# Side-chain swaps in a nanobody against a prohead serine protease domain-containing protein

The target is a bacterial prohead serine protease domain-containing protein.

Target sequence: MAGKNGDALGTVWGWASTEALDSQGDIISTGAVKEALGAYSRWRNVREMHEPRAIGVASHLSLMPKGLLVGADIYDKKCWDKIKRGIYKGFSVGGVVTSKRPRNFEGKTVDVITGMTIAEISVVDQPANPEAGFILVCERKE

Starting nanobody, numbered sequentially along the chain: DVQLQASGGGSVQAGGSLRLSCVASQNISSFFAFGWYRQVPGSQRERVALIIFGVTYYAGSVEGRFTISRDNAKNSIYLQMNNLKPEDSAVYYCRAYNGGGYWGQGTQVTVSS

Modelled complex:
């Protein structure tokens, strides 16, 4: 039996989170992501620009030493076109910070997020985390 | 620095088979994805196969004929190429991903009619 038309348009892969210093001066610890991932995994919702509009599913989630690797299946055509055109450039996690502590980094204090929730993972045009750019864009062929 | 060595290229008649190997200087379990690419002079590199967490992707031109695999015990990634055609002639490169991607040295495949 052949697969149905209207399956995911493709899968985009990349880091949703790493311990890199982000553009807001924060570091999300791998421990914070680990604690939050269980709840997120029940829904695996993928949004567009943190808008309340689901456009895909995180069909693959793997917490690795570097961070959270995501494979996001994209079902929305407009979103997929923006990914292919390079308008959307990476992932961003959305949620609530529940704990943090300061850390000295090269003579400056930065905040390390040690606890959080993950309400959604988005595709975005400018990831705050410099390592959260898309790594692999895999179009499904019919 | 990550080093990748691709091997197994050579000359083969159309319809034949070749198996390419790629060995990494680091343990391949530290990478989340591997790809095989090919390049014909004057063209950009084309991804022909990718493996990521057991999910495989193939270019339409090779689907059903090529198989990518990994063997962590041998620290190797393979490309099994069956039913080869003259248009498969190219330099083949492996690539490994653990953040950005790392390229290997190429190996020439030549398929004669």

Every structure and every effect on binding described here comes from computed models of the complex, not from measurement.

## 1. p.Gly99Asp

The swap p.Gly99Asp, in the binder's CDR3 loop, is predicted to improve binding. Gly99 only grazes the target's Trp15, Lys66 and Ile135, whereas aspartate rests against Lys66 and forms a salt bridge with it. Pairing a carboxylate with this positively charged loop residue is a plausible source of the gain. The candidate becomes the best design so far.

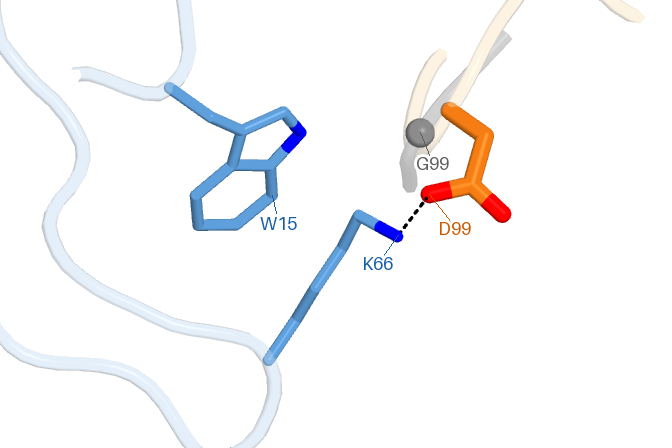
The swap p.Gly99Asp beside target Trp15 and Lys66, with the old residue in gray, the new side chain in orange and target residues in blue. Here and below, any dashes link polar atoms that lie close in one sampled model; a bond that most other predictions lack is treated as absent in the text.

## 2. p.Ile52Leu/p.Gly54Arg/p.Gly101Gln

Together, p.Ile52Leu/p.Gly54Arg/p.Gly101Gln are predicted to be harmless, leaving the rank about level. In CDR2, Leu52 keeps isoleucine's contact with target Trp13 but not with Leu136, and Arg54, like the glycine before it, finds no stable partner. In CDR3, Gln101 just reaches target Ile135. Elsewhere, binder Phe32 leaves Ile135, and Asp99 trades its salt bridge for a backbone hydrogen bond to target Lys66. These changes may cancel out, and the candidate is set aside.

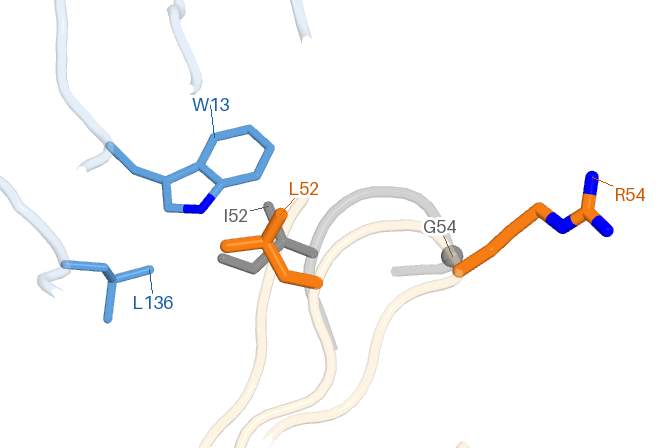
The swaps p.Ile52Leu/p.Gly54Arg with target Trp13 and Leu136.

## 3. p.Asn98Gly

With p.Asn98Gly in CDR3, the candidate ranks higher. Asn98 makes a backbone hydrogen bond to target Trp15, which glycine merely brushes. Binder Asp99 exchanges its salt bridge for a backbone hydrogen bond to target Lys66, and binder Ile52 loses target Leu136. The contacts alone do not explain the gain, though glycine's wider range of backbone angles may let the loop settle with less strain. Gly98 is carried forward with Asp99.

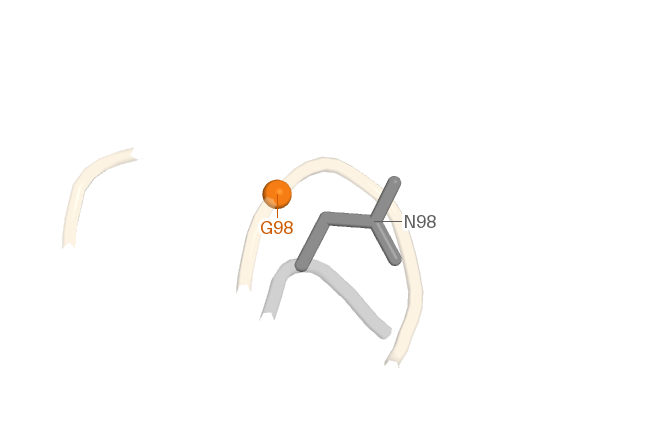
The swap p.Asn98Gly, with no target residue near enough to be drawn.

## 4. p.Gly54Arg/p.Tyr57Trp/p.Gly101Gln

The combination p.Gly54Arg/p.Tyr57Trp/p.Gly101Gln is a predicted gain. In CDR2, Trp57 lies against target Cys138 as tyrosine does, and adds a hydrogen bond to the backbone of Glu139, a natural partner for an indole NH. Binder Arg54 has no lasting contact, Gln101 skims target Ile135, and Ile52 regains target Leu136. The tryptophan is a plausible contributor, but no candidate tests it alone. All three swaps enter the best design so far.

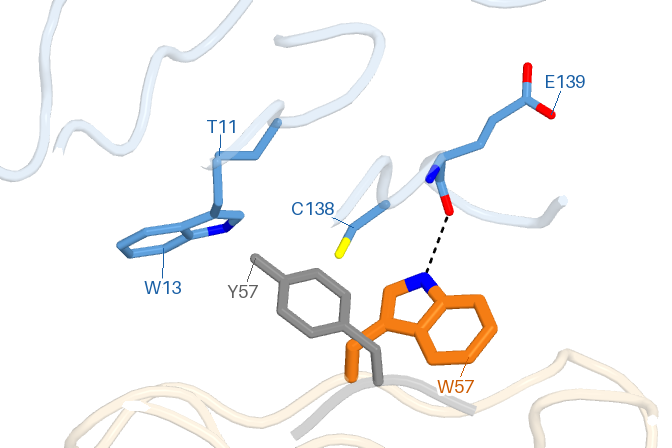
The swap p.Tyr57Trp among target Thr11, Trp13, Cys138 and Glu139.

## 5. p.Phe32Leu/p.Leu50Pro/p.Phe53Ile

The candidate carrying p.Phe32Leu/p.Leu50Pro/p.Phe53Ile ranks far lower and is dropped. In the best design so far, Phe32 of CDR1 sits against target Trp15, Met64, Leu69 and Ile135. In CDR2, Leu50 meets target Leu136, and Phe53 meets target Trp13, His60 and Leu69. The variant cannot be placed reliably, so its contacts are unknown. Losing the aromatic rings could weaken packing, and proline could distort the backbone, but these effects cannot be separated here.

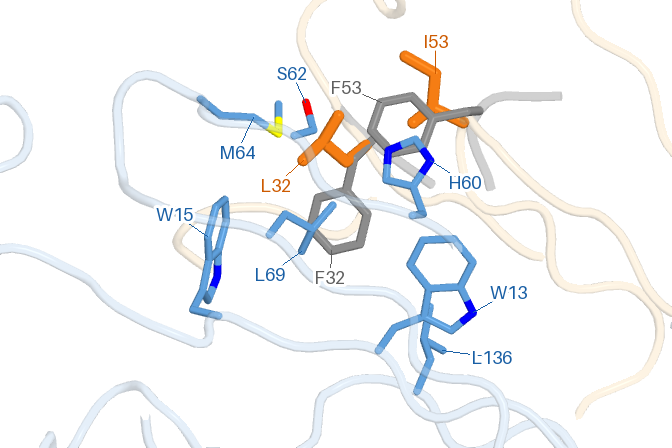
The swaps p.Phe32Leu/p.Phe53Ile laid onto the earlier design's pose, with target residues including Trp13, Trp15, His60, Met64 and Leu69.

## 6. p.Phe32Leu

On its own, p.Phe32Leu is predicted to impair binding severely. The model no longer settles on a credible arrangement of the two proteins. Leucine is hydrophobic too, so hydrophobicity alone seems insufficient. The broad, flat phenyl ring probably spans target Trp15, Met64, Leu69 and Ile135 in a way that a smaller, branched chain cannot. The binder keeps Phe32.

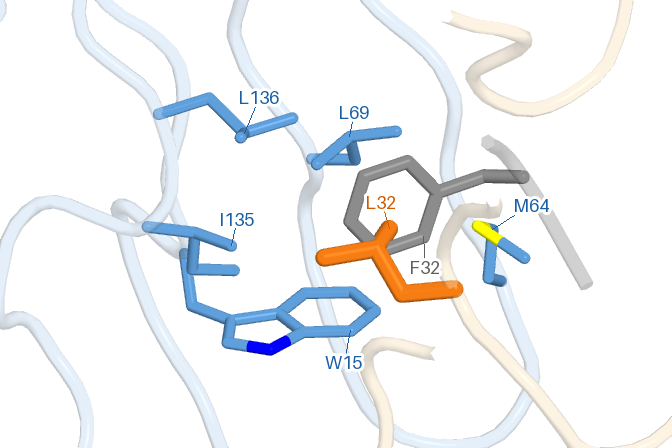
The swap p.Phe32Leu with target Trp15, Met64, Leu69, Ile135 and Leu136.

## 7. p.Phe32Leu/p.Ala33Phe/p.Gly98Glu

The swaps p.Phe32Leu/p.Ala33Phe/p.Gly98Glu bring a large predicted loss and are discarded. Beforehand, binder Ala33 lightly touches target Leu136, and binder Gly98 does the same with target Trp15. Afterwards there is no dependable pose to inspect. A new ring next door in CDR1 does not make up for Phe32 in this combination. Since Leu32 is so damaging alone, little can be learned about its companions.

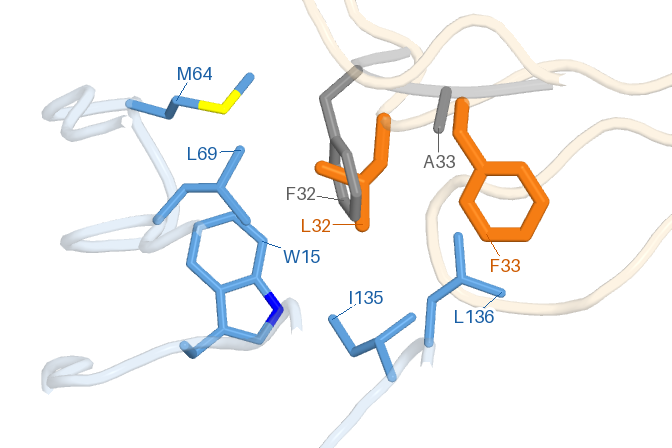
The swaps p.Phe32Leu/p.Ala33Phe with target Trp15, Met64, Leu69, Ile135 and Leu136.

## 8. p.Phe32Leu/p.Leu50Tyr/p.Phe53Tyr

The set p.Phe32Leu/p.Leu50Tyr/p.Phe53Tyr is predicted to be very harmful. The binder shifts, and its Leu32 retains only target Trp15 and Met64. Tyr50 hydrogen-bonds to target Trp13 and lies against Trp13, Leu136 and Cys138, while Tyr53 moves to target Ser62 and Met64.

Binder Arg47, Ile52 and Val55 also pick up contacts, but Trp57 loses target Cys138 and Glu139, and Tyr97 loses target Ile135. The new contacts apparently do not repay the ones given up, and the candidate is not kept.

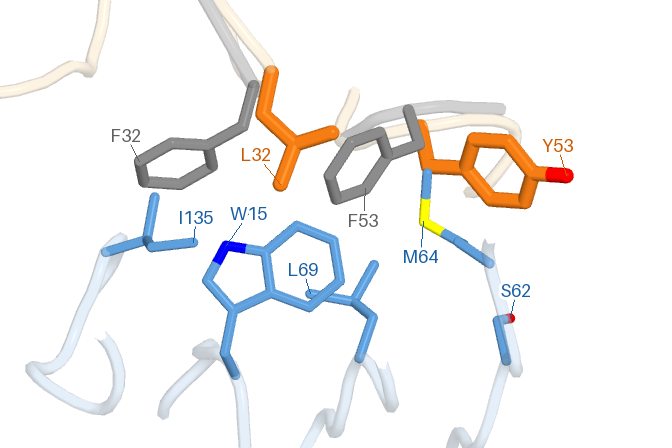
The swaps p.Phe32Leu/p.Phe53Tyr, with the old binder laid onto the new pose beside target Trp15, Ser62, Met64, Leu69 and Ile135.

## 9. p.Phe32Val

The single swap p.Phe32Val ranks far below the best design so far. As with leucine alone, no trustworthy pose emerges. Valine is shorter still and presumably cannot cover the target's hydrophobic patch around Met64, Leu69 and Ile135. Both aliphatic replacements point to a need for a ring's reach and shape, and Phe32 stays.

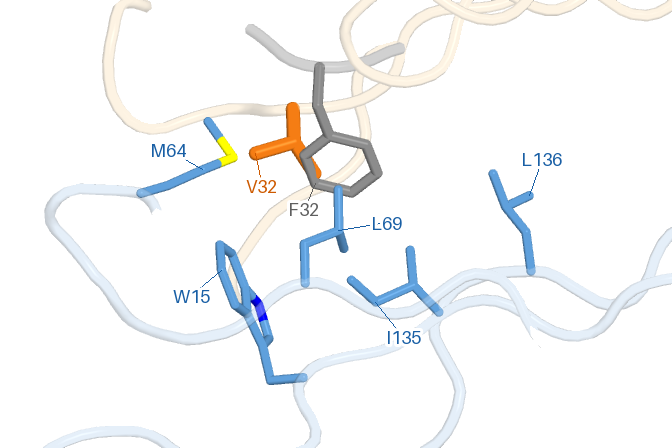
The swap p.Phe32Val with target Trp15, Met64, Leu69, Ile135 and Leu136.

## 10. p.Phe32Leu/p.Tyr97Ala/p.Gly98Thr

Combining p.Phe32Leu/p.Tyr97Ala/p.Gly98Thr is predicted to impair binding greatly. Tyr97 in CDR3 normally covers target Ile135 and Leu136, and alanine removes its ring, while threonine restricts the neighboring backbone. The binder's placement becomes uncertain. Leu32 could account for that unaided, so the cost of the CDR3 swaps remains unknown. None is carried forward.

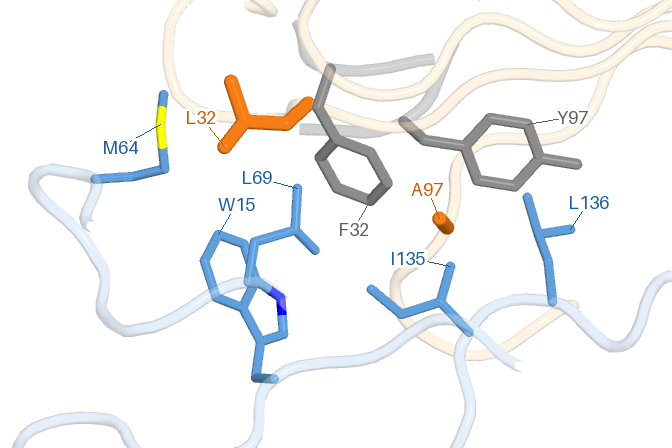
The swaps p.Phe32Leu/p.Tyr97Ala with target Trp15, Met64, Leu69, Ile135 and Leu136.

## 11. p.Phe53His

In CDR2, p.Phe53His gives a large predicted loss. Phenylalanine presses against target Trp13, His60 and Leu69, whereas histidine makes only glancing contact with target Ser62, Met64 and Leu69. Binder Asp99 also stops resting on target Lys66. Imidazole is aromatic but much more polar than a phenyl ring, which probably suits this largely nonpolar surface poorly. The swap is rejected.

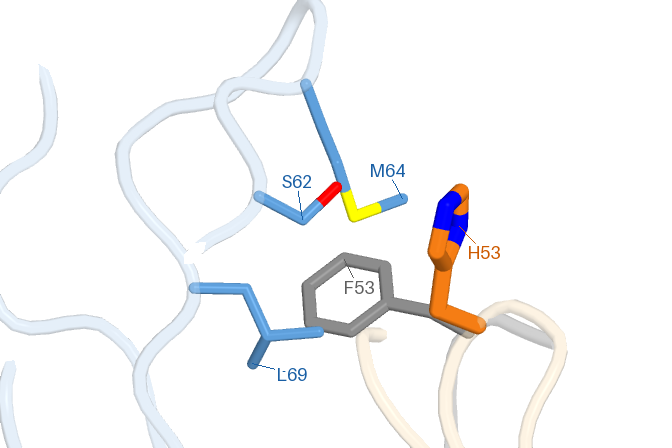
The swap p.Phe53His, with the old binder laid onto the new pose near target Ser62, Met64 and Leu69.

## 12. p.Ile52Thr/p.Tyr97Leu/p.Gly98Lys

With p.Ile52Thr/p.Tyr97Leu/p.Gly98Lys, the design ranks much lower, and its pose is too uncertain to interpret. Threonine brings a hydroxyl to where binder Ile52 meets target Trp13 and Leu136. Leucine replaces the ring over target Ile135 and Leu136, and lysine puts a long, charged chain in place of glycine. Any of these could contribute, and the best design so far is unchanged.

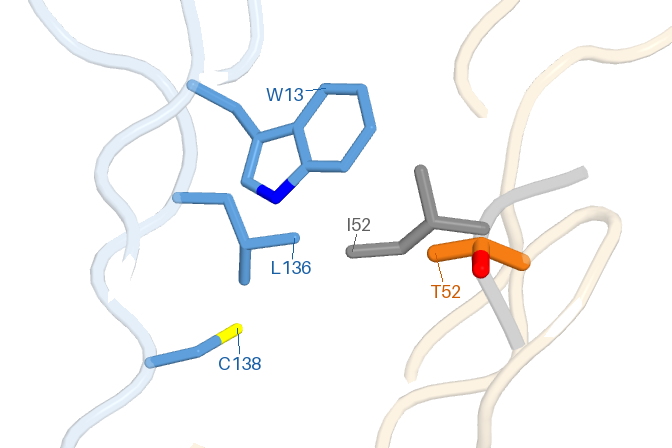
The swap p.Ile52Thr with target Trp13, Leu136 and Cys138.

## 13. p.Phe53Leu/p.Gly98Asp/p.Asp99Gly

The swaps p.Phe53Leu/p.Gly98Asp/p.Asp99Gly are predicted to be strongly harmful. The binder's acid in effect moves back one place: Asp98 forms a salt bridge with target Lys66 and a hydrogen bond with Trp15, while Gly99 lets go of Lys66. Binder Leu53 contacts target Met64 and Leu69 but not Trp13 or His60.

The binder also repositions. Despite some new contacts, its Phe32 loses target Met64, and Leu50 and Ile52 both lose target Leu136. A salt bridge seems unable to offset so much disturbed packing, and the candidate is dropped.

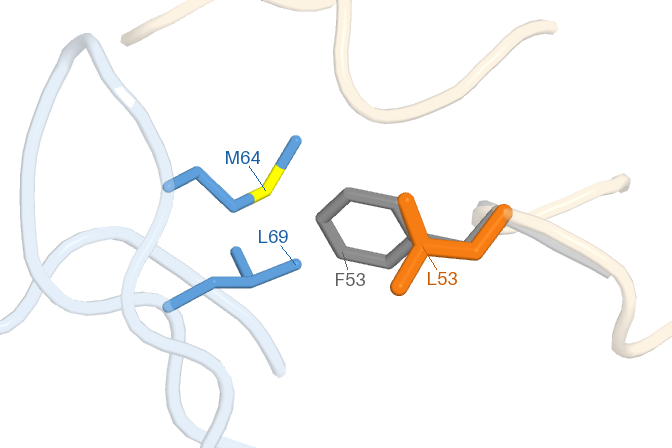
The swap p.Phe53Leu, with the old binder laid onto the new pose beside target Met64 and Leu69.

## 14. p.Ile52Leu/p.Phe53Pro/p.Gly100Asp

The swaps p.Ile52Leu/p.Phe53Pro/p.Gly100Asp are predicted to be helpful. Leu52 holds target Trp13 but gives up Leu136, and Pro53 holds target Trp13 and His60 but gives up Leu69. Binder Asp100, like glycine, has no regular partner. Asp99 gains a hydrogen bond to the backbone of target Lys66, while Phe32 loses target Trp15.

Proline often stacks well on aromatic side chains and may stiffen CDR2, although no single swap can be credited. All three pass into the best design so far.

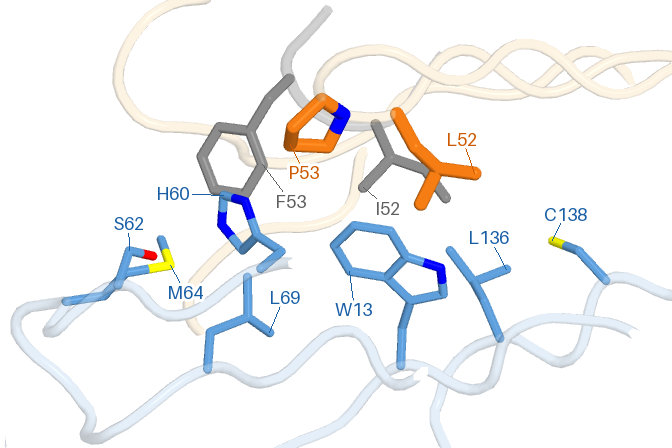
The swaps p.Ile52Leu/p.Phe53Pro with target residues including Trp13, His60, Leu69 and Leu136.

## 15. p.Leu52Val

Shortening the side chain with p.Leu52Val is predicted to impair binding. Both residues contact target Trp13, and binder Phe32 now reaches it as well, so the contacts offer no clear explanation. Valine, which branches closer to the backbone, may simply fit the indole less snugly. Leu52 is retained.

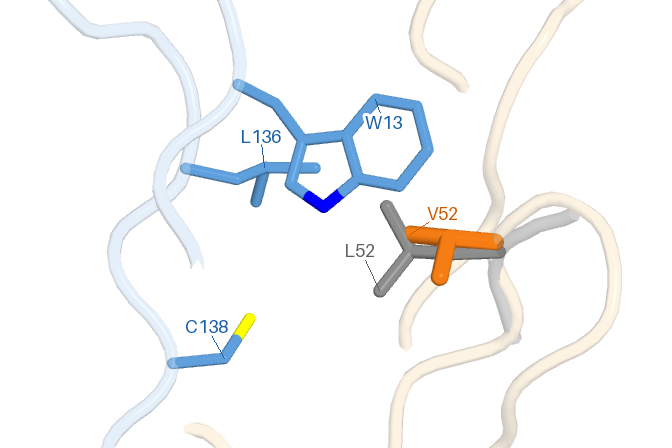
The swap p.Leu52Val with target Trp13, Leu136 and Cys138.

## 16. p.Gly98Glu

By itself, p.Gly98Glu produces a large predicted loss. Glycine sits at the very edge of contact with target Trp15 and Met64, and with glutamate the complex cannot be modelled convincingly. A bulky, charged group may be hard to accommodate there, or the loop may need glycine's flexibility. Either reading fits the earlier preference for glycine over asparagine, and Gly98 stays.

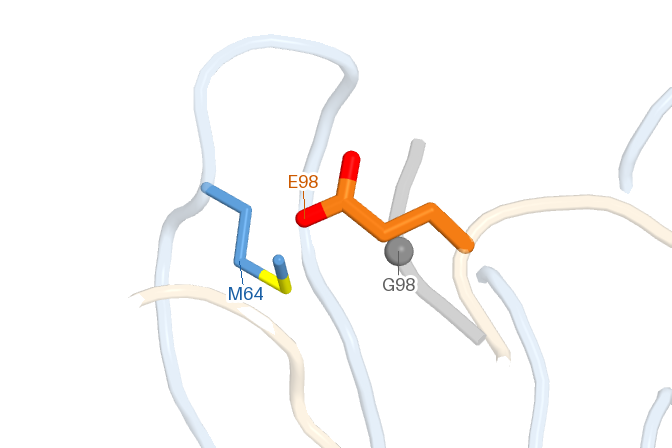
The swap p.Gly98Glu laid onto the earlier design's pose, beside target Met64.

## 17. p.Phe32Trp/p.Pro53Thr/p.Arg54Ser

The candidate with p.Phe32Trp/p.Pro53Thr/p.Arg54Ser ranks lower and is not adopted. Trp32 keeps target Met64, Leu69 and Ile135 and adds Trp13, Trp15 and Leu136, and binder Gln101 settles onto Ile135. However, Thr53 loses proline's hold on target Trp13 and His60, and Asp99 loses its hydrogen bond to the backbone of target Lys66. Binder position 54 remains unengaged. The losses may outweigh the wider reach of tryptophan, whose own effect is not isolated.

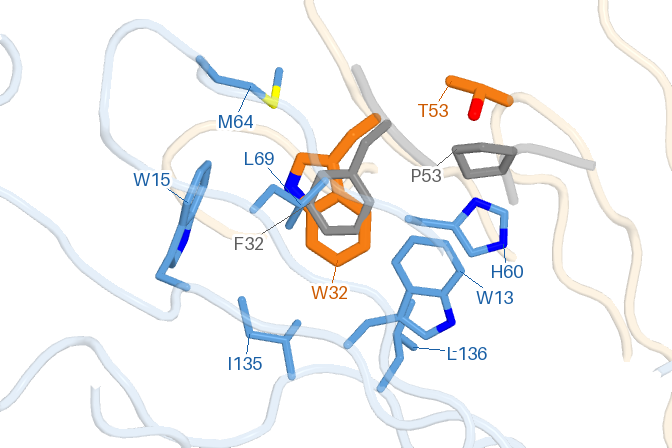
The swaps p.Phe32Trp/p.Pro53Thr with target Trp13, Trp15, His60, Met64, Leu69, Ile135 and Leu136.

## 18. p.Leu50Phe/p.Tyr97Ile/p.Asp99Asn

The combination p.Leu50Phe/p.Tyr97Ile/p.Asp99Asn is predicted to be highly harmful, and it yields no reliable pose. The first two swaps reshape the binder's side chains facing target Ile135 and Leu136, and the third removes the negative charge beside target Lys66. Poorer fit and weaker electrostatic attraction are both possible causes. None of the swaps is kept.

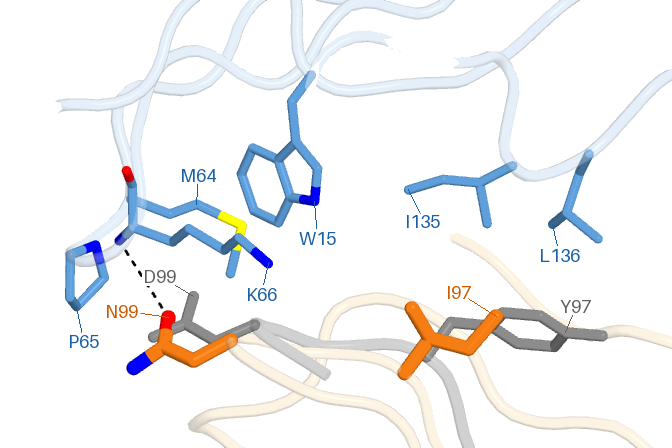
The swaps p.Tyr97Ile/p.Asp99Asn with target Trp15, Met64, Pro65, Lys66, Ile135 and Leu136.

## The final design and what the target favors

The best design overall is candidate 14: DVQLQASGGGSVQAGGSLRLSCVASQNISSFFAFGWYRQVPGSQRERVALILPRVTWYAGSVEGRFTISRDNAKNSIYLQMNNLKPEDSAVYYCRAYGDDQYWGQGTQVTVSS

It carries p.Ile52Leu/p.Phe53Pro/p.Gly54Arg/p.Tyr57Trp/p.Asn98Gly/p.Gly99Asp/p.Gly100Asp/p.Gly101Gln. It ranks far higher than the starting nanobody, and its interface is predicted with confidence.

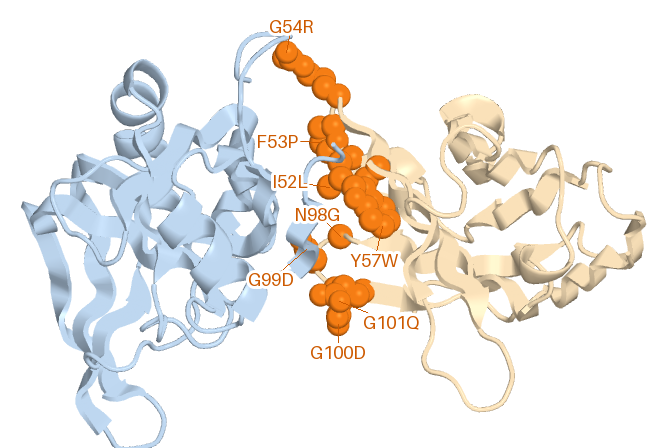
The whole final complex, with the target in pale blue, the binder in pale orange and side chains that differ from the start as orange spheres.

The predictions favor a binder that covers the nonpolar face of the target's strands. The clearest preference is for phenylalanine at binder position 32, against target Met64, Leu69 and Ile135. Binder Leu50 meets target Leu136, and Tyr97 meets both Ile135 and Leu136, although neither position is tested alone. Target Trp13 and His60 appear to suit nonpolar partners in CDR2, with leucine preferred to valine at 52 and proline or phenylalanine serving at 53.

Polar contacts complete the modelled interface. Binder Asp99 engages target Lys66, with a small, flexible glycine preferred at 98. Binder Trp57 lies on target Cys138 and Lys141 and hydrogen-bonds to the backbone of Glu139. Further hydrogen bonds join framework Arg47 to the backbone of target Val137, and the backbone of binder Tyr58 to target Lys141. Binder positions 54, 100 and 101 contribute little direct contact.

The predictions disfavor smaller aliphatic residues at 32, histidine at 53 and glutamate at 98. They also disfavor combinations that gain a hydrogen bond or salt bridge while shifting the binder away from its established hydrophobic packing.